# Side-chain swaps in a minibinder against MIP18 family-like domain-containing protein

The target is MIP18 family-like domain-containing protein.

Target sequence: MVTKEQVYEALKDVIDFELGLDIVSLGLVYDVQVDQEGNVSITMTMTSPACPLAGMILEQAEDRVRQIEGVKDVKINLTFDPPWTPDRMSEELRKRFDL

Starting binder: GPGPSSAAALAAALKKLRKLMKLRRKAMLKAMKKGPSKLDKKVLKEMREFLHEVDEEHLREIGREMQKLNREIKKEEDKQ

Co-folded model of the target and the binder:
């Protein structure tokens, strides 16, 4: 059975082009839902709405999650509401750098 | 009329990319040290403008080079 933890771990392989950190550490992943059949729904954003590489990031996120054994389908919902701010990355990065 | 060849345009874009990636790294290190509200948004704006200036035919290759460099930078940071 696919878990949210497996999805978040896979998404750490997806690196934002502009800031060069993974999308989980940046706080770009707003929500992950997984059902018992392996259908995955991801709500995420970008650091700005005008990123010309947004399509590549979304493709990488989908491709990486589909590689998890047991995933049946992947839906990525891109949103800019609420807009991302750098404050969203503080809790995640604090865990990594506040040693 | 004649313009830069596609290969020359790509090479120039890759060179500018490497410069911008260094500037971005400096900005990110400052933000990690001083807090994310101190992130220099000018550097992010320059990166976006660069990506909008890159010819569409080269954008995929630029994206691949950015990912390669991002992973190299992460490996260097993990050694520290």
């Amino acid at each position: 059975m696919v878990t949210k933890e497996q999805v978040y771990e896979a998404l750490k392989d997806v690196i934002d082009f502009e800031l060069g950190l993974d999308i989980v550490s940046l706080g770009l992943v707003y929500d992950v839902q997984v059902d018992q059949e392996g259908n995955v729904s991801i709500t995420m954003t970008m650091t700005s709405p005008a990123c010309p590489l947004a399509g590549m990031i979304l493709e990488q996120a989908e491709d990486r999650v589909r590689q998890i054994e047991g995933v049946k389908d992947v839906k990525i919902n891109l949103t800019f509401d609420p807009p991302w701010t750098p404050d969203r990355m503080s809790e995640e990065l604090r865990k990594r750098f506040d040693l | 009329g004649p313009g830069p060849s596609s290969a020359a345009a790509l090479a120039a874009a890759l060179k500018k990319l490497r410069k911008l990636m260094k500037l971005r790294r400096k900005a990110m290190l400052k933000a990690m040290k001083k807090g994310p509200s101190k992130l220099d948004k000018k550097v992010l704006k320059e990166m976006r403008e660069f990506l909008h200036e890159v010819d569409e035919e080269h954008l995929r290759e630029i994206g691949r080079e950015m990912q390669k460099l991002n992973r190299e930078i992460k490996k260097e940071e993990d050694k520290q």

All structures here, and the direction of every change in binding, come from computation and have not been checked by measurement.

## Candidate 1: P36D

The binder's loop residue P36, which rests against target P86 and S90, becomes aspartate. Following P36D, predicted binding to the target is reduced. No reliable bound structure emerges, but losing proline's rigidity and nonpolar surface may be costly in this setting. The starting binder remains the parent sequence, the best design so far and the base for the next swap.

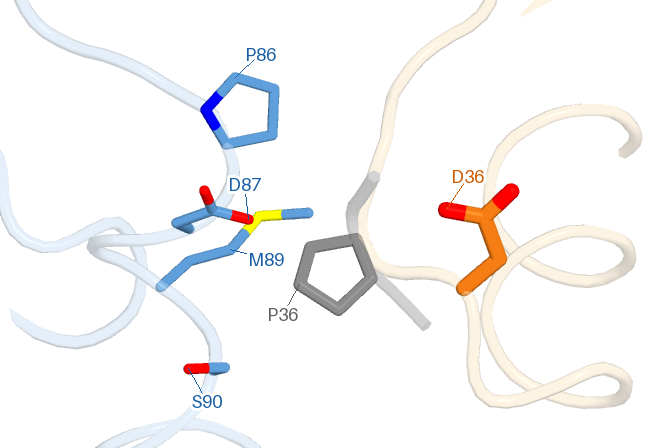
P36D overlaid on the parent's pose near target P86, D87, M89 and S90, with the old side chain gray, the new one orange and target residues blue. Dashes in these pictures mark polar contacts in a single prediction; a bond that most other predictions lack is treated as absent in the text.

## Candidate 2: P36D and L59P

The same loop swap is paired with L59P in the binder's helix 3, where leucine touches target P52 and L53. In silico, this candidate's affinity declines relative to the parent sequence, and neither swap is kept. Its placement on the target is uncertain. Proline lacks the backbone NH that a helix needs, but its effect cannot be separated from that of P36D.

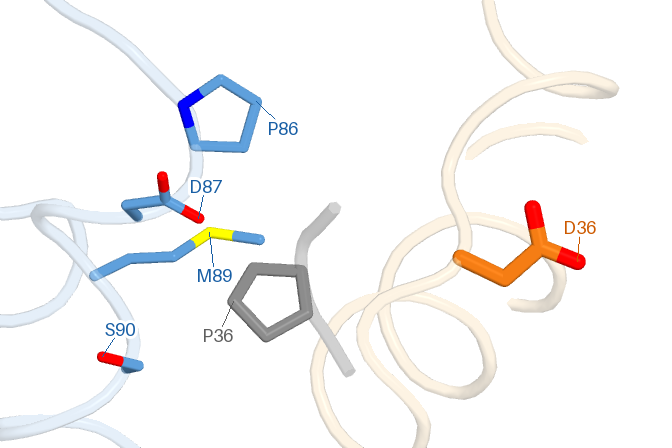
P36D overlaid on the parent's pose, beside target P86, D87, M89 and S90.

## Candidate 3: L44W

Binder L44, in helix 2, leans on target L19 and is swapped for tryptophan. According to the structural model, L44W decreases binding to the target, so the parent sequence stands. There are no dependable contacts to inspect. Possibly the larger ring is hard to accommodate in the way this particular parent sits on the target.

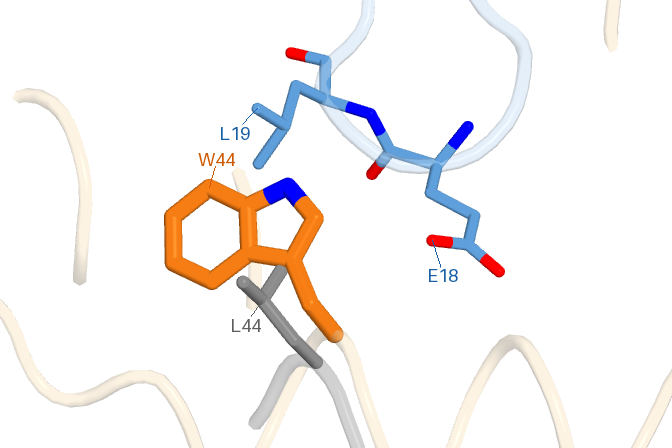
L44W superimposed on the parent's pose, with target E18 and L19.

## Candidate 4: R24K and G63F

In helix 1, binder R24 hydrogen-bonds to the backbone of target F17 and E18 and lies against E18 and L19. It becomes lysine, while G63 in helix 3, which only grazes target F17, L53 and M56, becomes phenylalanine. With both swaps in place, the binder is predicted to underperform the parent sequence, and they are dropped.

No clear binding mode is found. Lysine may fail to reproduce arginine's spread of hydrogen bonds, phenylalanine may crowd a tight spot, or both.

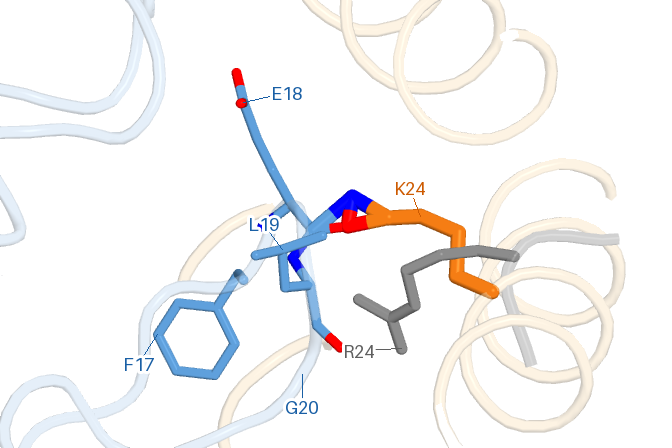
R24K beside target F17, E18, L19 and G20.

## Candidate 5: L39R

Binder L39, early in helix 2, contacts target P86. Relative to the parent sequence, L39R is expected to make a poorer binder, so leucine stays. The model cannot place this candidate reliably. A proline ring offers a mostly nonpolar surface, which probably suits leucine better than a long, charged side chain.

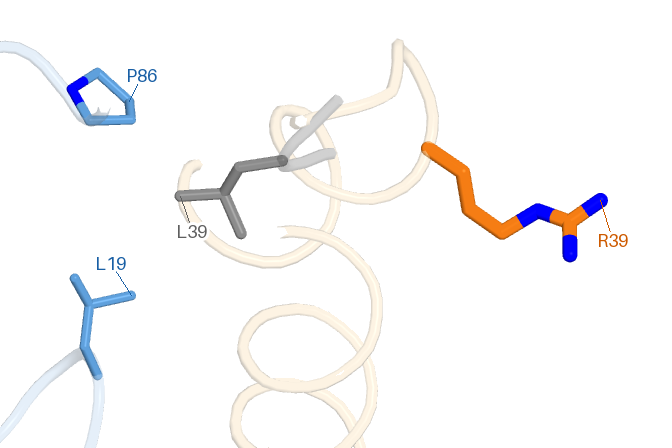
L39R overlaid on the parent's pose near target L19 and P86.

## Candidate 6: H52E

Binder H52, in helix 2, hydrogen-bonds to the backbone of target A50 and sits against A50 and P52. Our model estimates that H52E diminishes binding, and the swap is set aside. The new contacts are unresolved, but glutamate has no ring to lay against proline and normally cannot donate a hydrogen bond, either of which could matter.

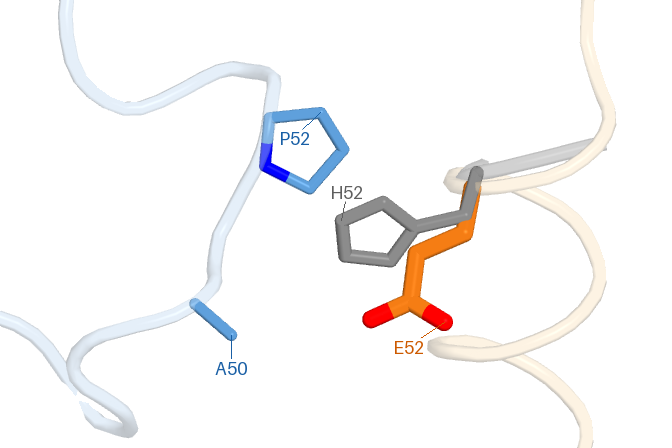
H52E superimposed on the parent's pose, with target A50 and P52.

## Candidate 7: R24M and P36N

Methionine replaces binder R24, the hydrogen-bond partner of the target's F17 and E18 backbone, and asparagine replaces binder P36 beside target P86 and S90. Following these swaps, computed binding is reduced, and the parent sequence is unchanged. No trustworthy complex results. Methionine's side chain cannot donate arginine's hydrogen bonds, although the loop swap could also be responsible.

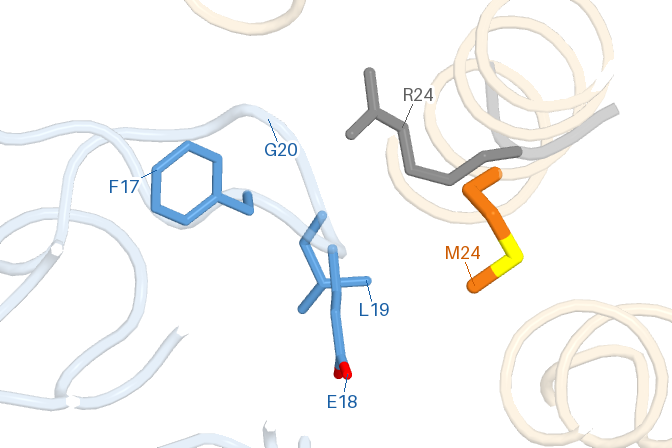
R24M overlaid on the parent's pose beside target F17, E18, L19 and G20.

## Candidate 8: P36D and D40L

P36D again removes the proline that meets target P86 and S90. It comes with D40L in helix 2, where the aspartate has no lasting target contact. In silico, this candidate's affinity improves greatly over the parent sequence, and it becomes the new parent.

Neither new side chain touches the target consistently. Elsewhere, binder L44 gains contact with target E18, and binder N70 hydrogen-bonds to the backbone of target F17. Since P36D alone does worse, D40L makes the difference when D36 is present, though it is never tried by itself. The local contacts do not explain why. One possibility is that the pair changes how the loop and helix 2 settle.

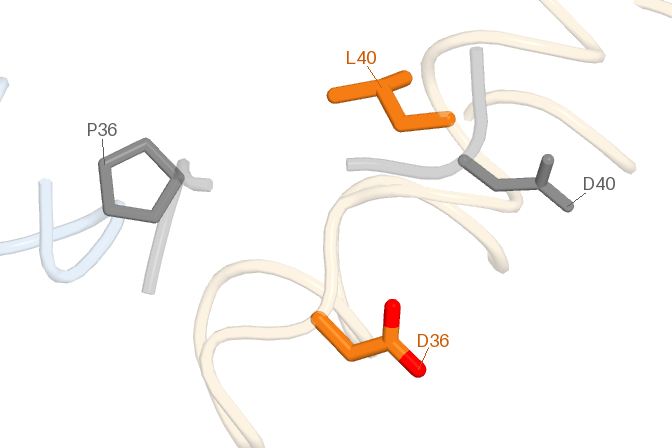
P36D and D40L with the old binder overlaid on the new pose, and no target residue near enough to draw.

## Candidate 9: L51V and R64L

Binder L51 in helix 2, which presses on target P52 and L53, becomes valine. R64 in helix 3, which just brushes target M56, becomes leucine. According to the structural model, the pair sharply decreases binding, and both swaps are discarded. The bound arrangement is uncertain. Valine is shorter than leucine and less comfortable in a helix, a plausible cause, but R64L may contribute too.

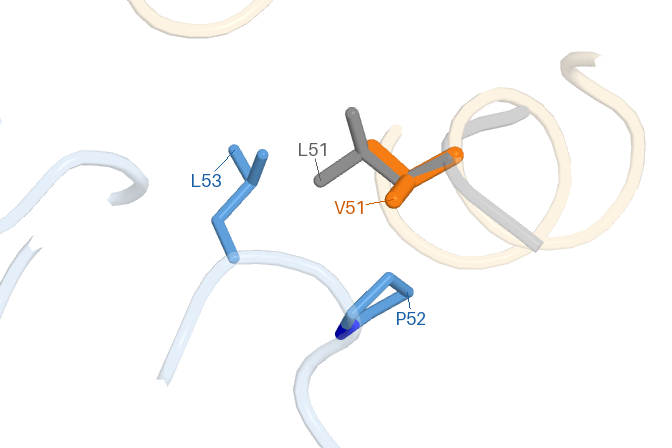
L51V superimposed on the parent's pose near target P52 and L53.

## Candidate 10: Q67L

In helix 3, binder Q67 hydrogen-bonds to target Q60 and the backbone of target I15, while touching F17. With Q67L in place, the modelled binder falls far short of the parent sequence, so glutamine stays. No convincing complex is obtained. Leucine is similar in size but has no amide, suggesting that this position depends on polar contacts.

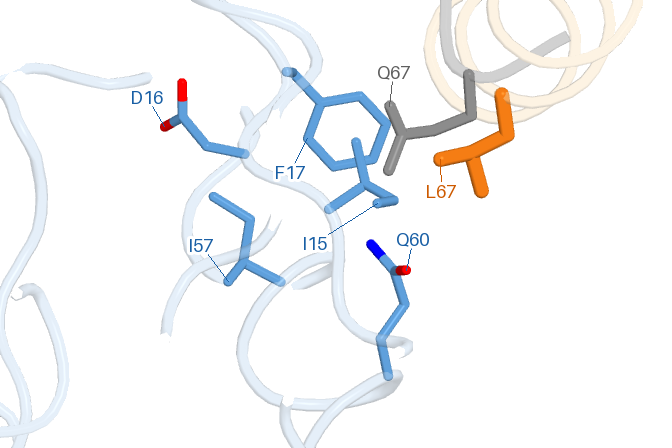
Q67L among target I15, D16, F17, I57 and Q60.

## Candidate 11: K74L

Binder K74, farther along helix 3, has no persistent contact with the target. Relative to the parent sequence, K74L gives an equivalent binder in the prediction and is not carried forward. The leucine reaches target I15, and binder N70 gains a hydrogen bond to the backbone of target D16, but binder R60 loses contact with target M56. These changes may roughly cancel.

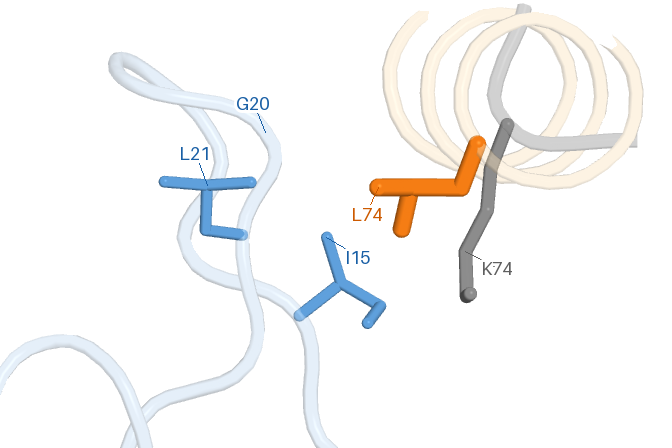
K74L near target I15, G20 and L21.

## Candidate 12: N70S

Binder N70, in helix 3, nestles against target I15 and G20 and hydrogen-bonds to the F17 backbone. Our model estimates that N70S greatly diminishes binding, so asparagine is retained. The candidate has no well-defined position on the target. Serine is also polar, but may be too short to reach that backbone or fill the same space.

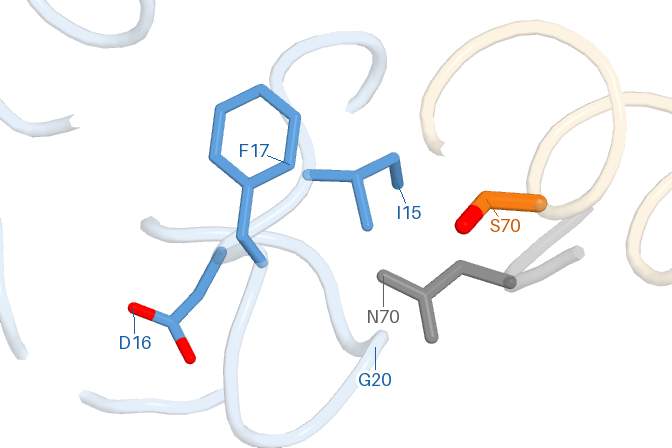
N70S beside target I15, D16, F17 and G20.

## Candidate 13: L44W

L44W is now made in the parent carrying D36 and L40, where binder L44 touches target E18 and L19. Following the swap, predicted binding is strongly enhanced, and this candidate becomes the parent sequence.

W44 hydrogen-bonds to the backbone of target L19 and lies against L19 and L99. Binder A31 gains contact with target F97, and binder L51 trades target P52 for F17. Binder H52 loses its packing against target A50, and binder Q67 its hydrogen bond to the target's I15 backbone.

Tryptophan probably helps by combining a broad nonpolar face with an NH donor. The same swap does worse in the starting binder, so its benefit appears to depend on the changes at positions 36 and 40.

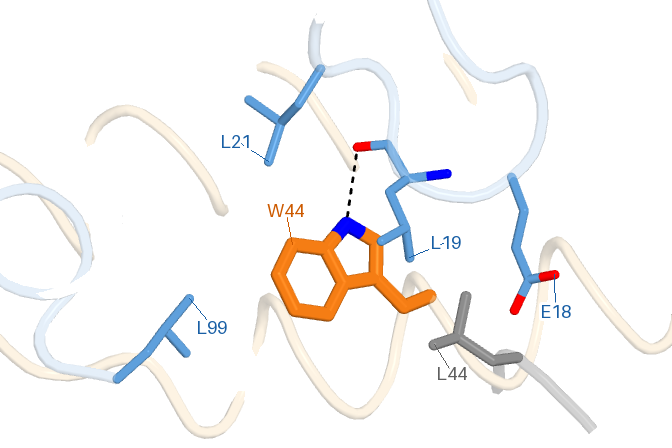
L44W with target E18, L19, L21 and L99.

## Candidate 14: L51F

Binder L51, in helix 2, now contacts target F17, E18 and L53. In silico, the L51F candidate's affinity declines relative to the parent sequence, and leucine is kept. Phenylalanine touches the same residues, while neighbouring binder H52 loses contact with target P52. The rigid ring may displace its neighbour without adding anything useful.

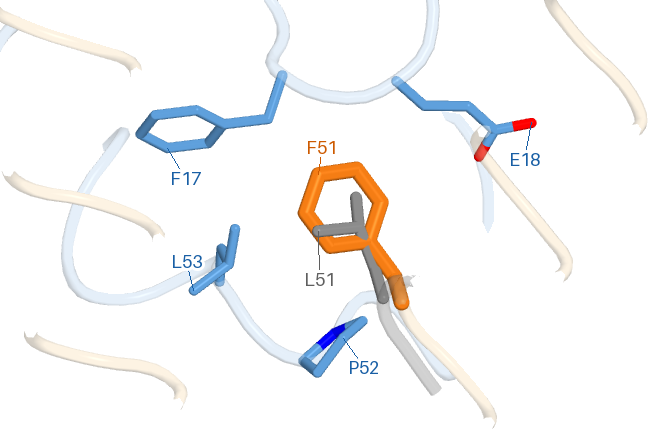
L51F among target F17, E18, P52 and L53.

## Candidate 15: E77L

Binder E77, near the end of helix 3, makes no stable target contact. According to the structural model, E77L increases binding, and the swap joins the parent sequence.

L77 rests on target F97, and a backbone hydrogen bond links it to target R96. Binder S37 picks up target D98, binder H52 regains target A50, and binder L51 moves from target F17 back to P52. A nonpolar side chain likely suits the F97 ring better than a carboxylate does, helping the binder engage the target's C-terminal end.

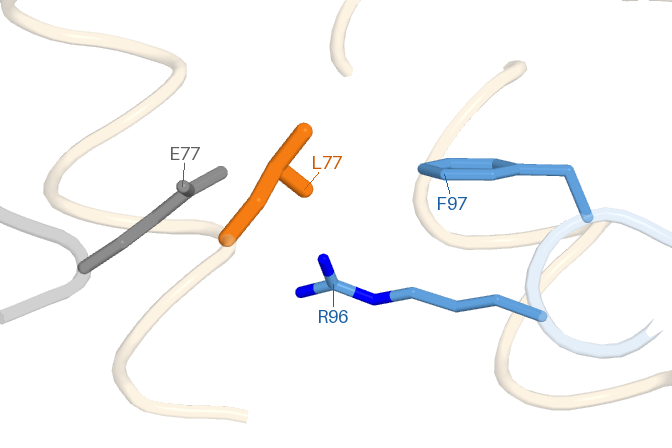
E77L near target R96 and F97, with the old binder overlaid on the new pose.

## Candidate 16: L77V

Valine replaces binder L77, the partner of target R96 and F97. With L77V in place, the binder appears in the model to match the parent sequence, which keeps leucine. Valine preserves the F97 contact and the backbone hydrogen bond, although binder M28 loses touch with target L21. Nonpolar character may matter more here than exact shape.

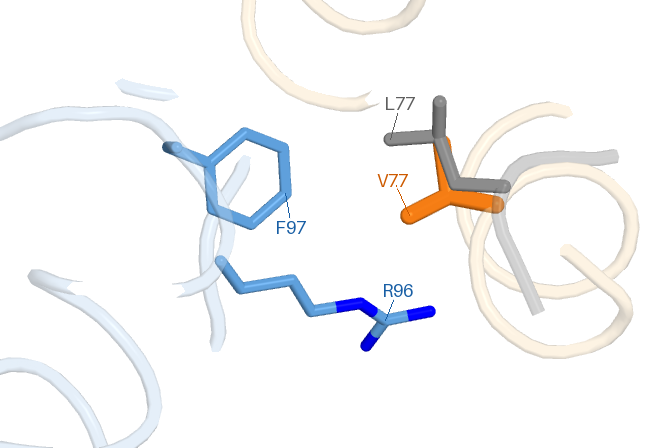
L77V beside target R96 and F97.

## Candidate 17: R24E

Binder R24, in helix 1, still hydrogen-bonds to the backbone of target F17 and E18 and lies along L19. Relative to the parent sequence, R24E is predicted to make a far poorer binder and is rejected. No reliable complex is available to examine. Glutamate cannot stand in as a hydrogen-bond donor, and its charge is probably unwelcome near target E18.

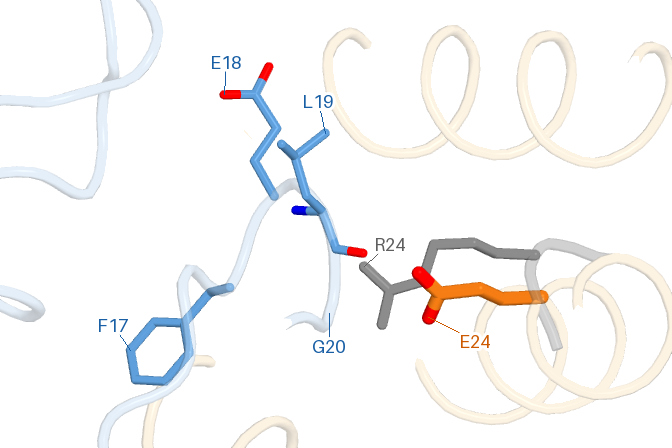
R24E next to target F17, E18, L19 and G20.

## Candidate 18: R48H

Binder R48, in helix 2, lies against target E18 and forms a salt bridge with it. Our model estimates that R48H leaves binding about the same, so arginine remains. Histidine still touches E18 and hydrogen-bonds to it, suggesting that a suitable polar partner can substitute for the salt bridge.

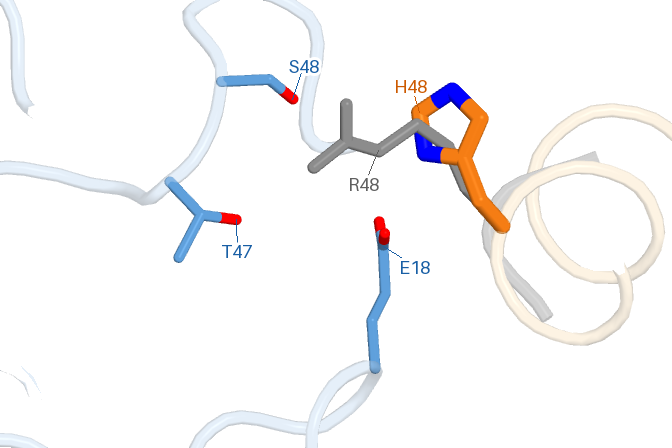
R48H with target E18, T47 and S48.

## Candidate 19: R71F

Binder R71, in helix 3, only skims target I15. Following R71F, predicted binding is essentially unaltered, and the swap is not adopted. The ring finds no lasting partner, and binder H52 loses contact with target A50. This position seems too peripheral to benefit from added nonpolar surface.

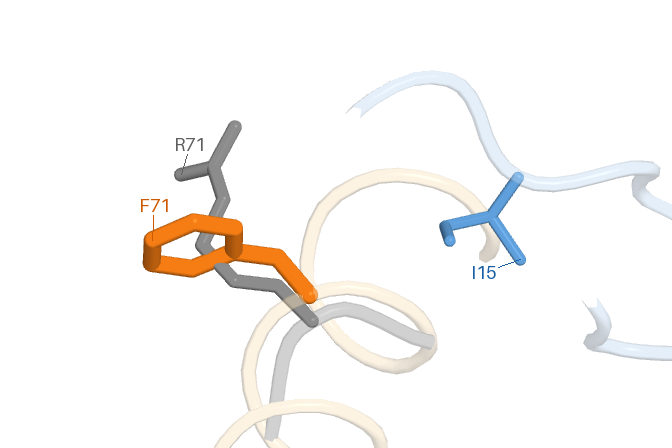
R71F near target I15.

## The resulting design

Candidate 15 is the best overall. It carries P36D, D40L, L44W and E77L, has a confidently modelled interface, and is predicted to bind far better than the starting binder.

Final sequence: GPGPSSAAALAAALKKLRKLMKLRRKAMLKAMKKGDSKLLKKVWKEMREFLHEVDEEHLREIGREMQKLNREIKKELDKQ

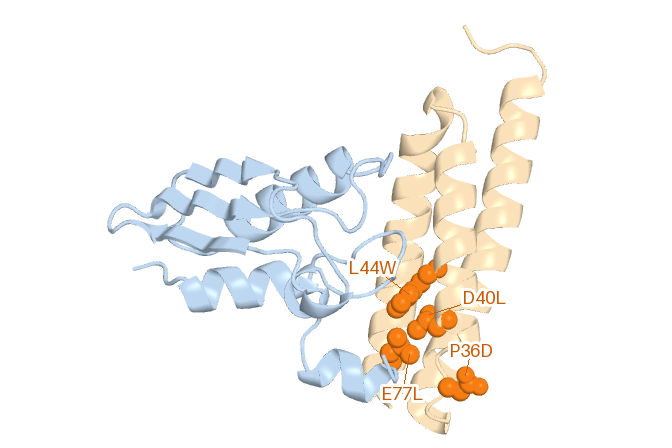
The whole final complex, with the target pale blue, the binder pale orange and side chains that differ from the start as orange spheres.

## What this target wants from a binder

The predictions favor hydrogen-bond donors along the target's I15 to L21 loop. Binder R24 addresses the backbone of target F17 and E18, and binder W44 that of L19, although tryptophan helps only in the background with D36 and L40. Arginine or histidine at binder position 48 serves target E18. In helix 3, the preferred residues are the amides N70, against target I15, and Q67, hydrogen-bonded to target Q60.

At the target's A50, P52 and L53 patch, the models favor keeping binder L51, H52 and L59, with leucine preferred over phenylalanine at 51. Around target F97 they favor nonpolar side chains: binder M28, A31, M32 and L40 all meet that ring in the final model, and either leucine or valine works at 77.

The single swaps predicted to hurt, and so worth avoiding, include glutamate at binder 24 or 52, leucine at 67, serine at 70 and arginine at 39, as well as P36D unaccompanied by D40L. Extra hydrophobicity at 71 or 74 brings no predicted gain.